The starting design was an antibody Fv set against MK1619, an archaeal DNA-binding protein. Every verdict on binding here is a prediction drawn from a modelled interface, so structures and outcomes alike were computed rather than measured.

Target sequence: MTDPELERIRRKKIMELQRKLEESQEKKVEEEREKKALEEAQRRAMLRRILTPEARERLARVRLARPQLAQAVENYLLQLAQTGQLKEKIDEDQLKRILKQVSDATRKEYRIRFKRK

Starting design: VH: EVQLVESGGGLVQPGGSLRLSCAASGFAFSLHQMNWVRQAPGKGLEWVGEIAPTLLGGTTHYAESVKGRFTISRDDSKNSLYLQMNSLKTEDTAVYYCARLNILSPILNGEDGKGDPWGQGTTVTVSS VL: DIVMTQTPLSLSVTPGQPASISCKSSQSLDQGSEFIDLNWVLQKPGQSPQRLIYEVSNRFSGVPDRFSGSGSGTDFTLKISRVEAEDVGVYYCMQMEGLPTFGQGTKLEIK

Predicted starting complex, target first:
């Protein structure tokens, strides 16, 4: 009989610690979601600064049809921009030529990989 | 500030091999397509081949006259472009230039009034 | 491969007079884009080549405005409105729509 109250207190403390752990894990998931959203917003803002409106529209159409190609080109353009070497925005015609170059490389890799298995 | 310097030229016998180097400085070499262009004595310019940026697959293309005998490579950690020349013929005798010839060159920061960079060239003589 | 044919191959011009160089491609360079990757390259005596004109008609920074490019399809022209002594050299047209190819070159001399 002397132990029922101690057991109750112990159980309450365990439940309280479990609740705090669950809250901490939920905060970490939310923080990671917010971080990814900020990174995507920063990425889009940078692409807007380095691409003309017509080029952005073309890249958006490519992203719908061929998302891996669009991602490769976006990564390349963002790295190029970070060097500080661009003096003008990349226009639609220049983007088409970059897309063709990457597409040709991807087709060759696909053809070789597919042919060999 | 932007500079390309070729080296490795010399005299070699037909059927021999030679490796040319091009040292780049003043720009983010790894992000640019690079080219080899040659000029035989008293002749015009001839494009030899290209290599794409590594992030875009690093793909090479060659003129038919050198395909299968020449290999272009790059070492981005050393800002260096290479041309391995095998099975050399007398008609390969030329000054070899490296150049940054890509569609983005007009909109890149570079030397005032010069446009895309070219090296000063290195001479390859294939003779018995 | 796209063959580029230049005419004339040699040109001798009195200083202050105009010069015109023609370049013809073996197939149309109009690939459905707004711009055609047709370039003009100058090699002055004893120097490395250097691009003057890109996308048919655009001058690189520092290129004098007496140089102008024009053309479409298969026919392209470089004009120098008033030739100066410093313009001496060999002029090449070069396309980069496919694998890059050069014309034969046009040697410009002062009379």
């Amino acid at each position: 009989m002397t132990d029922p109250e101690l057991e109750r207190i112990r159980r309450k403390k365990i439940m309280e610690l479990q609740r705090k752990l669950e809250e901490s894990q939920e905060k970490k998931v939310e923080e990671e979601r917010e971080k990814k959203a900020l990174e995507e917003a920063q990425r889009r803002a940078m692409l807007r600064r380095i691409l003309t409106p017509e080029a952005r529209e073309r890249l958006a159409r490519v992203r719908l049809a061929r998302p891996q190609l669009a991602q490769a080109v976006e990564n390349y353009l963002l790295q190029l921009a970070q060097t500080g070497q661009l003096k003008e925005k990349i226009d639609e015609d220049q983007l088409k030529r970059i897309l063709k170059q990457v597409s040709d490389a991807t087709r060759k890799e696909y053809r070789i990989r597919f042919k060999r298995k | 500030e932007v500079q390309l310097v070729e080296s490795g030229g010399g005299l070699v016998q037909p059927g021999g091999s030679l490796r040319l180097s091009c040292a780049a400085s003043g720009f983010a070499f790894s992000l640019h397509q690079m080219n080899w262009v040659r000029q035989a004595p008293g002749k015009g310019l001839e494009w030899v081949g290209e290599i794409a940026p590594t992030l875009l697959g690093g793909t090479t293309h060659y003129a038919e006259s050198v395909k299968g005998r020449f290999t272009i490579s790059r070492d981005d950690s050393k800002n260096s472009l290479y041309l391995q020349m095998n099975s050399l013929k007398t008609e390969d005798t030329a000054v070899y230039y490296c150049a940054r010839l890509n569609i983005l060159s007009p909109i890149l920061n570079g030397e005032d009034g010069k446009g895309d960079p070219w090296g000063q060239g290195t001479t390859v003589t294939v003779s018995s | 491969d796209i063959v580029m044919t230049q005419t004339p191959l040699s040109l001798s011009v009195t200083p202050g007079q105009p010069a015109s160089i023609s370049c013809k491609s073996s197939q149309s360079l109009d690939q459905g884009s707004e711009f055609i990757d047709l370039n003009w390259v100058l090699q002055k005596p004893g120097q490395s080549p250097q691009r003057l004109i890109y996308e048919v008609s655009n001058r690189f920074s520092g290129v004098p405005d007496r140089f102008s490019g024009s053309g479409s399809g298969t026919d392209f022209t470089l004009k120098i409105s008033r030739v100066e002594a410093e313009d001496v050299g060999v002029y090449y047209c070069m396309q980069m729509e496919g694998l890059p190819t050069f014309g034969q070159g046009t040697k410009l001399e002062i009379k």

The first two heavy loops gathered around target Tyr76, the third lay along target Gln85 to Ile98, and three acidic light residues formed salt bridges with target Arg97. Numbering is sequential along each chain. Each candidate was made from, and compared with, the best design so far, called the template.

The first candidate combined heavy Leu55 to Tyr with heavy Thr59 to Phe. The leucine had rested against target Tyr76 and Gln79, while the threonine had grazed target Ala105. In short, the prediction was worse binding. No reliable pose emerged to explain this, and neither substitution could be blamed alone.

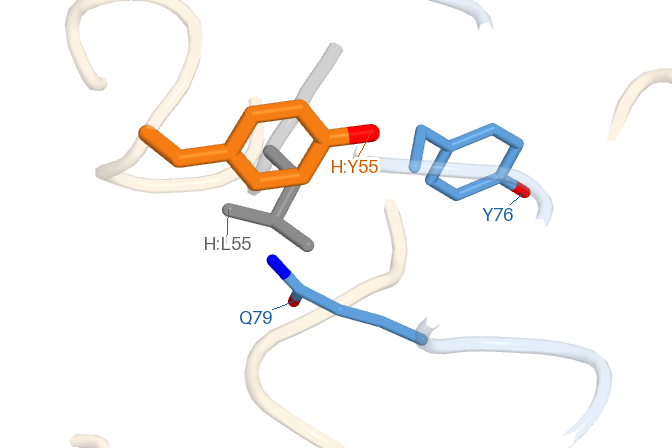
Heavy Leu55 to Tyr beside target Tyr76 and Gln79, with the old side chain gray, the new one orange and target residues blue. Dashes in these pictures mark polar contacts in a single prediction; the text counts only contacts that most of the models share.

The second candidate changed heavy Pro53 to Tyr, Gly57 to Thr and Pro106 to Ala. Heavy Pro53 had leaned on target Tyr76, the glycine had lacked a steady partner, and heavy Pro106 had brushed target Lys87. In the model, this variant looked like a worse binder than the template. Its placement was too uncertain to reveal why.

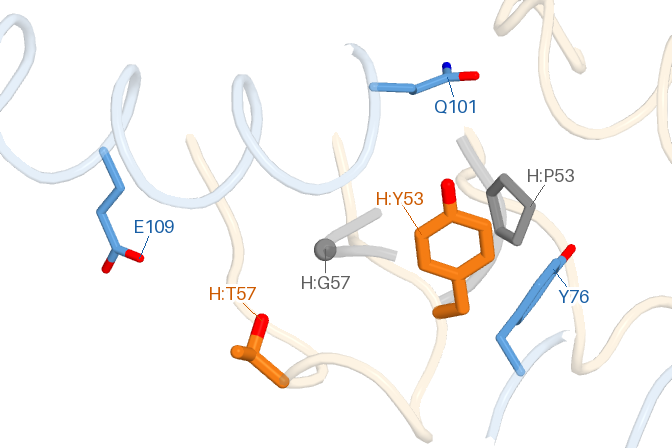
Heavy Pro53 to Tyr and Gly57 to Thr, with target Tyr76, Gln101 and Glu109.

Heavy Leu108 to His replaced a side chain that lay against target Gln85. With this substitution, the target was expected to find the antibody a looser partner. No dependable pose was obtained, though a polar ring may have been a poor substitute for a hydrophobic chain.

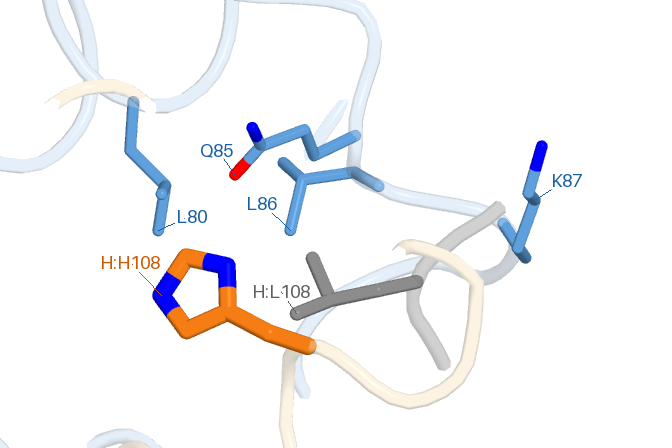
Heavy Leu108 to His, with target Leu80, Gln85, Leu86 and Lys87.

Light Asn58 to Lys altered a second-loop residue with no steady target contact. Predicted binding improved, and this candidate became the template. The lysine sat near target Arg97, a like charge that could not readily explain the gain. Adjustments elsewhere may have mattered: heavy Thr59 gained a hydrogen bond to the backbone of target Ala105, and light Phe35 exchanged target Asp93 for Lys100.

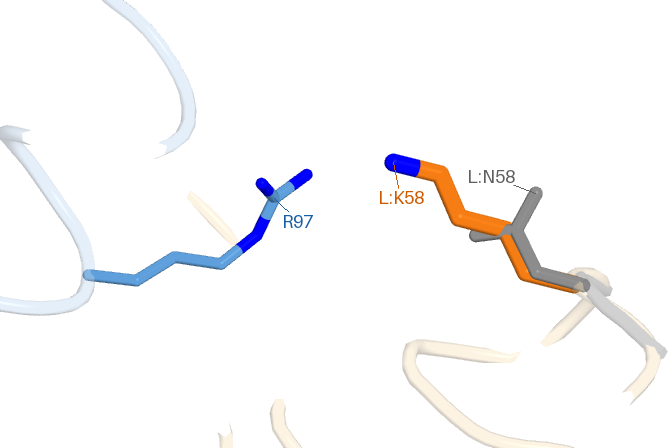
Light Asn58 to Lys near target Arg97, with the old binder laid onto the new pose.

Heavy Asn109 to Trp removed a third-loop residue that hydrogen-bonded to the target backbone from Gly84 to Leu86. This candidate was predicted to bind much like the template, which was retained. The tryptophan settled against target Leu80, so hydrophobic contact may have offset the lost hydrogen bonds.

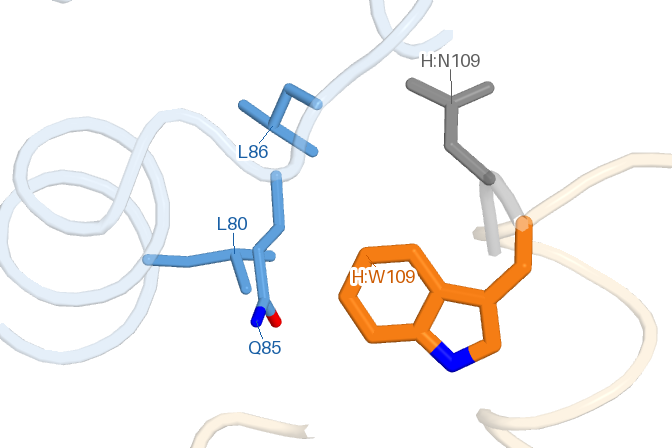
Heavy Asn109 to Trp near target Leu80, Gln85 and Leu86, with the old binder laid onto the new pose.

Heavy Asn109 to Asp put a charge at the same backbone-binding position. Carrying it, the antibody was expected to bind about as well as the template, which again stayed. The aspartate only skimmed target Lys87, but the pose shifted and neighbouring heavy residues met target Leu80, Leu86 and Ile98, possibly compensating.

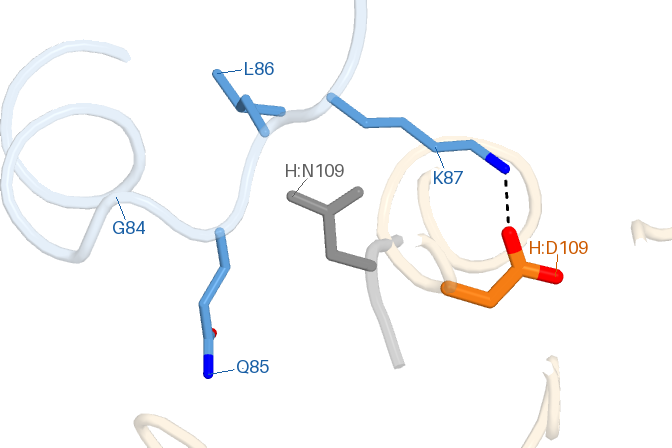
Heavy Asn109 to Asp, with target Gly84 through Lys87.

The next candidate paired heavy Ser105 to Ala with heavy Glu111 to Asp, at third-loop positions lacking steady target contacts. The prediction, in brief, was better binding, and both entered the template. The alanine still had no partner, the aspartate just reached target Lys87, and heavy Leu104 gained contact with target Arg97. A change in loop shape was plausible, but neither substitution was tested alone.

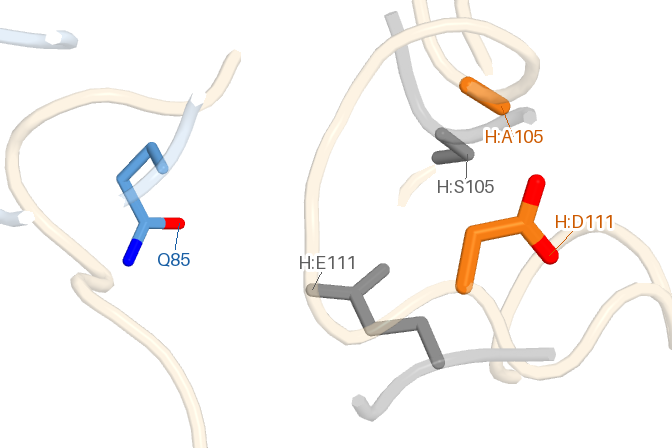
Heavy Glu111 to Asp and Ser105 to Ala, with target Gln85.

Heavy Gln33 to Glu changed a first-loop residue hydrogen-bonded to target Gln101. The modelled variant looked like a weaker binder than the template. The hydrogen bond survived, but heavy Ala52 and Leu104 lost contact with target Ala105 and Arg97, respectively. The cost of partly burying a charge may have outweighed a salt bridge gained elsewhere.

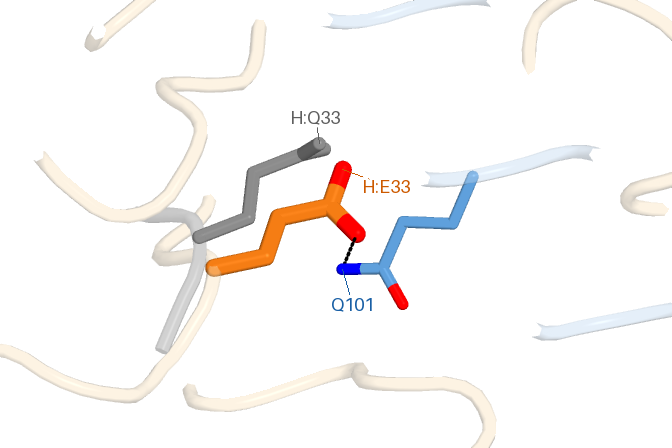
Heavy Gln33 to Glu beside target Gln101.

Light Lys58 to Asn reverted the lysine near target Arg97. So engineered, the antibody was predicted to be a looser partner, and the lysine stayed. The asparagine made no steady contact, and the first heavy loop lost contacts with target Thr83 and Gln85, consistent with an indirect benefit from lysine.

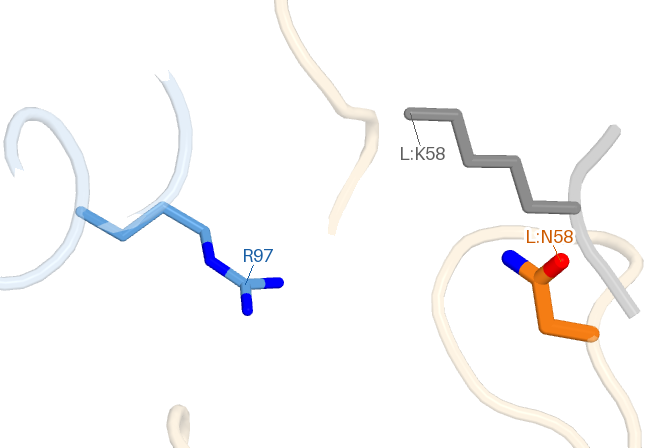
Light Lys58 to Asn, with target Arg97.

Heavy Leu108 to Gln replaced a leucine that by now rested on target Leu80. Computed binding was reduced. The glutamine hydrogen-bonded to target Gln94 instead, while first-loop heavy contacts were lost. Together with the histidine result, this suggested that the position needed hydrophobic packing more than a polar partner.

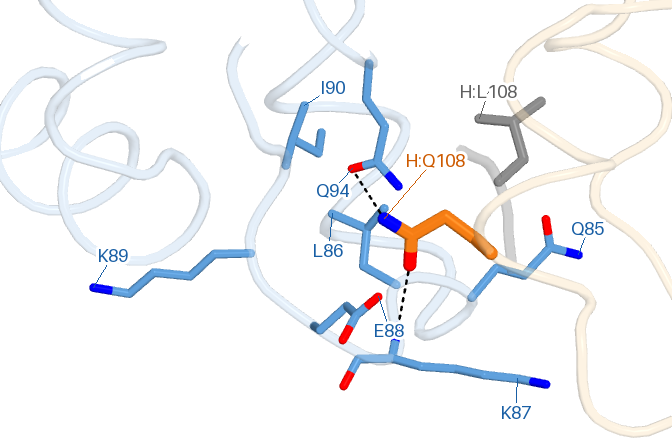
Heavy Leu108 to Gln near target Gln85 through Ile90 and Gln94, with the old binder laid onto the new pose.

Heavy Leu55 to Ile reshaped the side chain lying on target Tyr76 and Gln79. This candidate was predicted to bind more tightly and became the template. Isoleucine kept both contacts and added target Asn75, perhaps because its branching fitted the helix surface better in this pose.

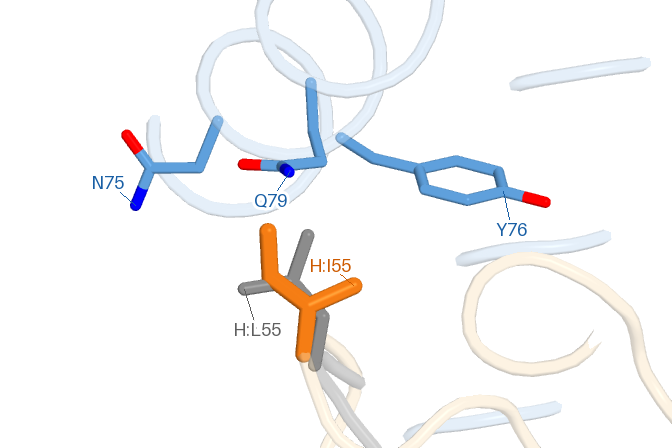
Heavy Leu55 to Ile, with target Asn75, Tyr76 and Gln79.

Another candidate combined heavy Ser30 to Phe, Ile55 to Leu and Pro106 to Ala. The serine had lacked steady contacts, the isoleucine had touched target Asn75, Tyr76 and Gln79, and the proline backbone had hydrogen-bonded to target Lys87. Carrying all three, the antibody was predicted to bind better and became the template. The pose shifted: phenylalanine covered target Gln79 and Thr83, leucine gave up target Asn75, and alanine had no steady partner. The new aromatic contact may have helped, but no substitution could be credited alone.

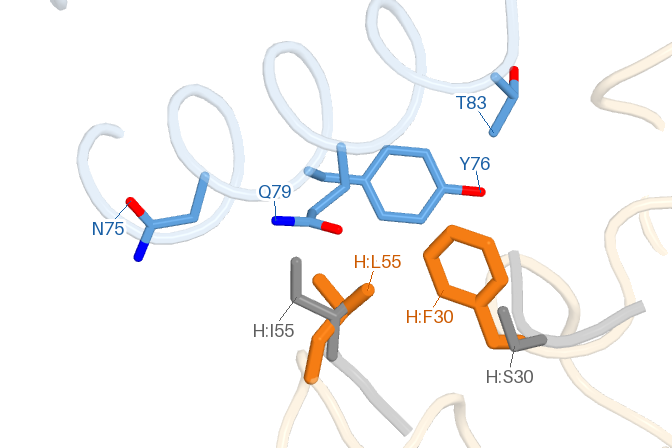
Heavy Ile55 to Leu and Ser30 to Phe, with target Asn75, Tyr76, Gln79 and Thr83.

Heavy Ile107 to Glu changed a residue nestled against target Gln94, Arg97 and Ile98, its backbone hydrogen-bonded to the glutamine. Put briefly, predicted binding was far worse. Glutamate kept only the arginine contact, and heavy Leu104 and Leu108 both left target Leu80. A carboxylate probably suited this partly hydrophobic patch poorly.

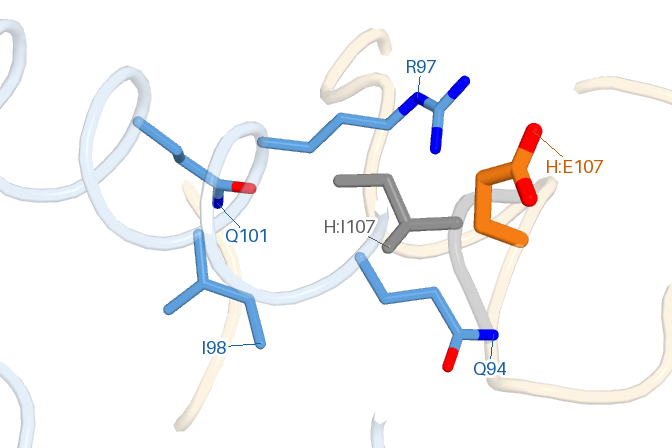
Heavy Ile107 to Glu, with target Gln94, Arg97, Ile98 and Gln101.

Heavy Ile107 to Thr put a smaller, uncharged side chain against the same three target residues. This variant looked like a far worse binder than the template in the model. Threonine still touched target Gln94 and Ile98 but lost the arginine contact and the backbone hydrogen bond, and light Glu97 lost its salt bridge to target Lys100. Similar branching apparently could not replace isoleucine's hydrophobic bulk.

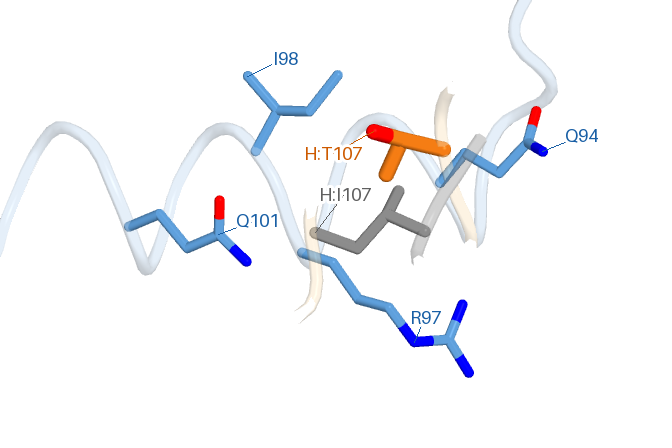
Heavy Ile107 to Thr, with target Gln94, Arg97, Ile98 and Gln101.

The best design overall was the twelfth candidate, predicted to bind far better than the start. It differed by light Lys58 and heavy Phe30, Ala105, Ala106 and Asp111.

Final design: VH: EVQLVESGGGLVQPGGSLRLSCAASGFAFFLHQMNWVRQAPGKGLEWVGEIAPTLLGGTTHYAESVKGRFTISRDDSKNSLYLQMNSLKTEDTAVYYCARLNILAAILNGDDGKGDPWGQGTTVTVSS VL: DIVMTQTPLSLSVTPGQPASISCKSSQSLDQGSEFIDLNWVLQKPGQSPQRLIYEVSKRFSGVPDRFSGSGSGTDFTLKISRVEAEDVGVYYCMQMEGLPTFGQGTKLEIK

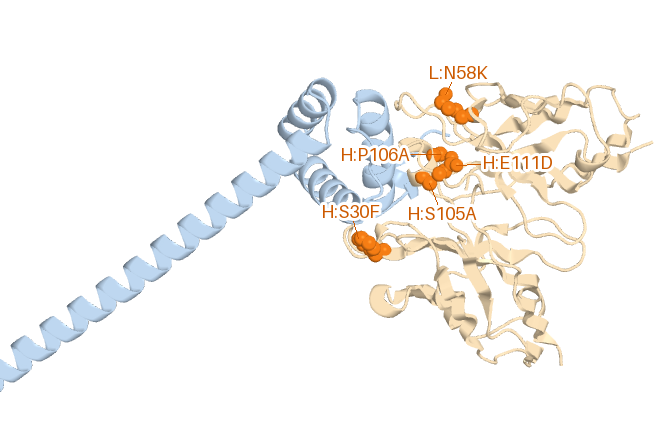
The final complex, with the target pale blue, the binder pale orange and side chains that differ from the start as orange spheres.

The predictions favored hydrophobic heavy residues against the target's helices: Ile107 on target Gln94, Arg97 and Ile98, and heavy Leu104 and Leu108 around target Leu80. Aromatic heavy Phe30, heavy Leu31 and Leu56, and leucine or isoleucine at heavy 55 covered the stretch from target Tyr76 to Thr83. Acidic light Glu34, Glu55 and Glu97 paired with target Lys96, Arg97 and Lys100, although these were never varied. Lysine was preferred to asparagine at light 58, whereas heavy 109 tolerated very different side chains. The predictions argued against glutamate at heavy 33, polar residues at heavy 108 and, most strongly, polar or charged replacements at heavy 107.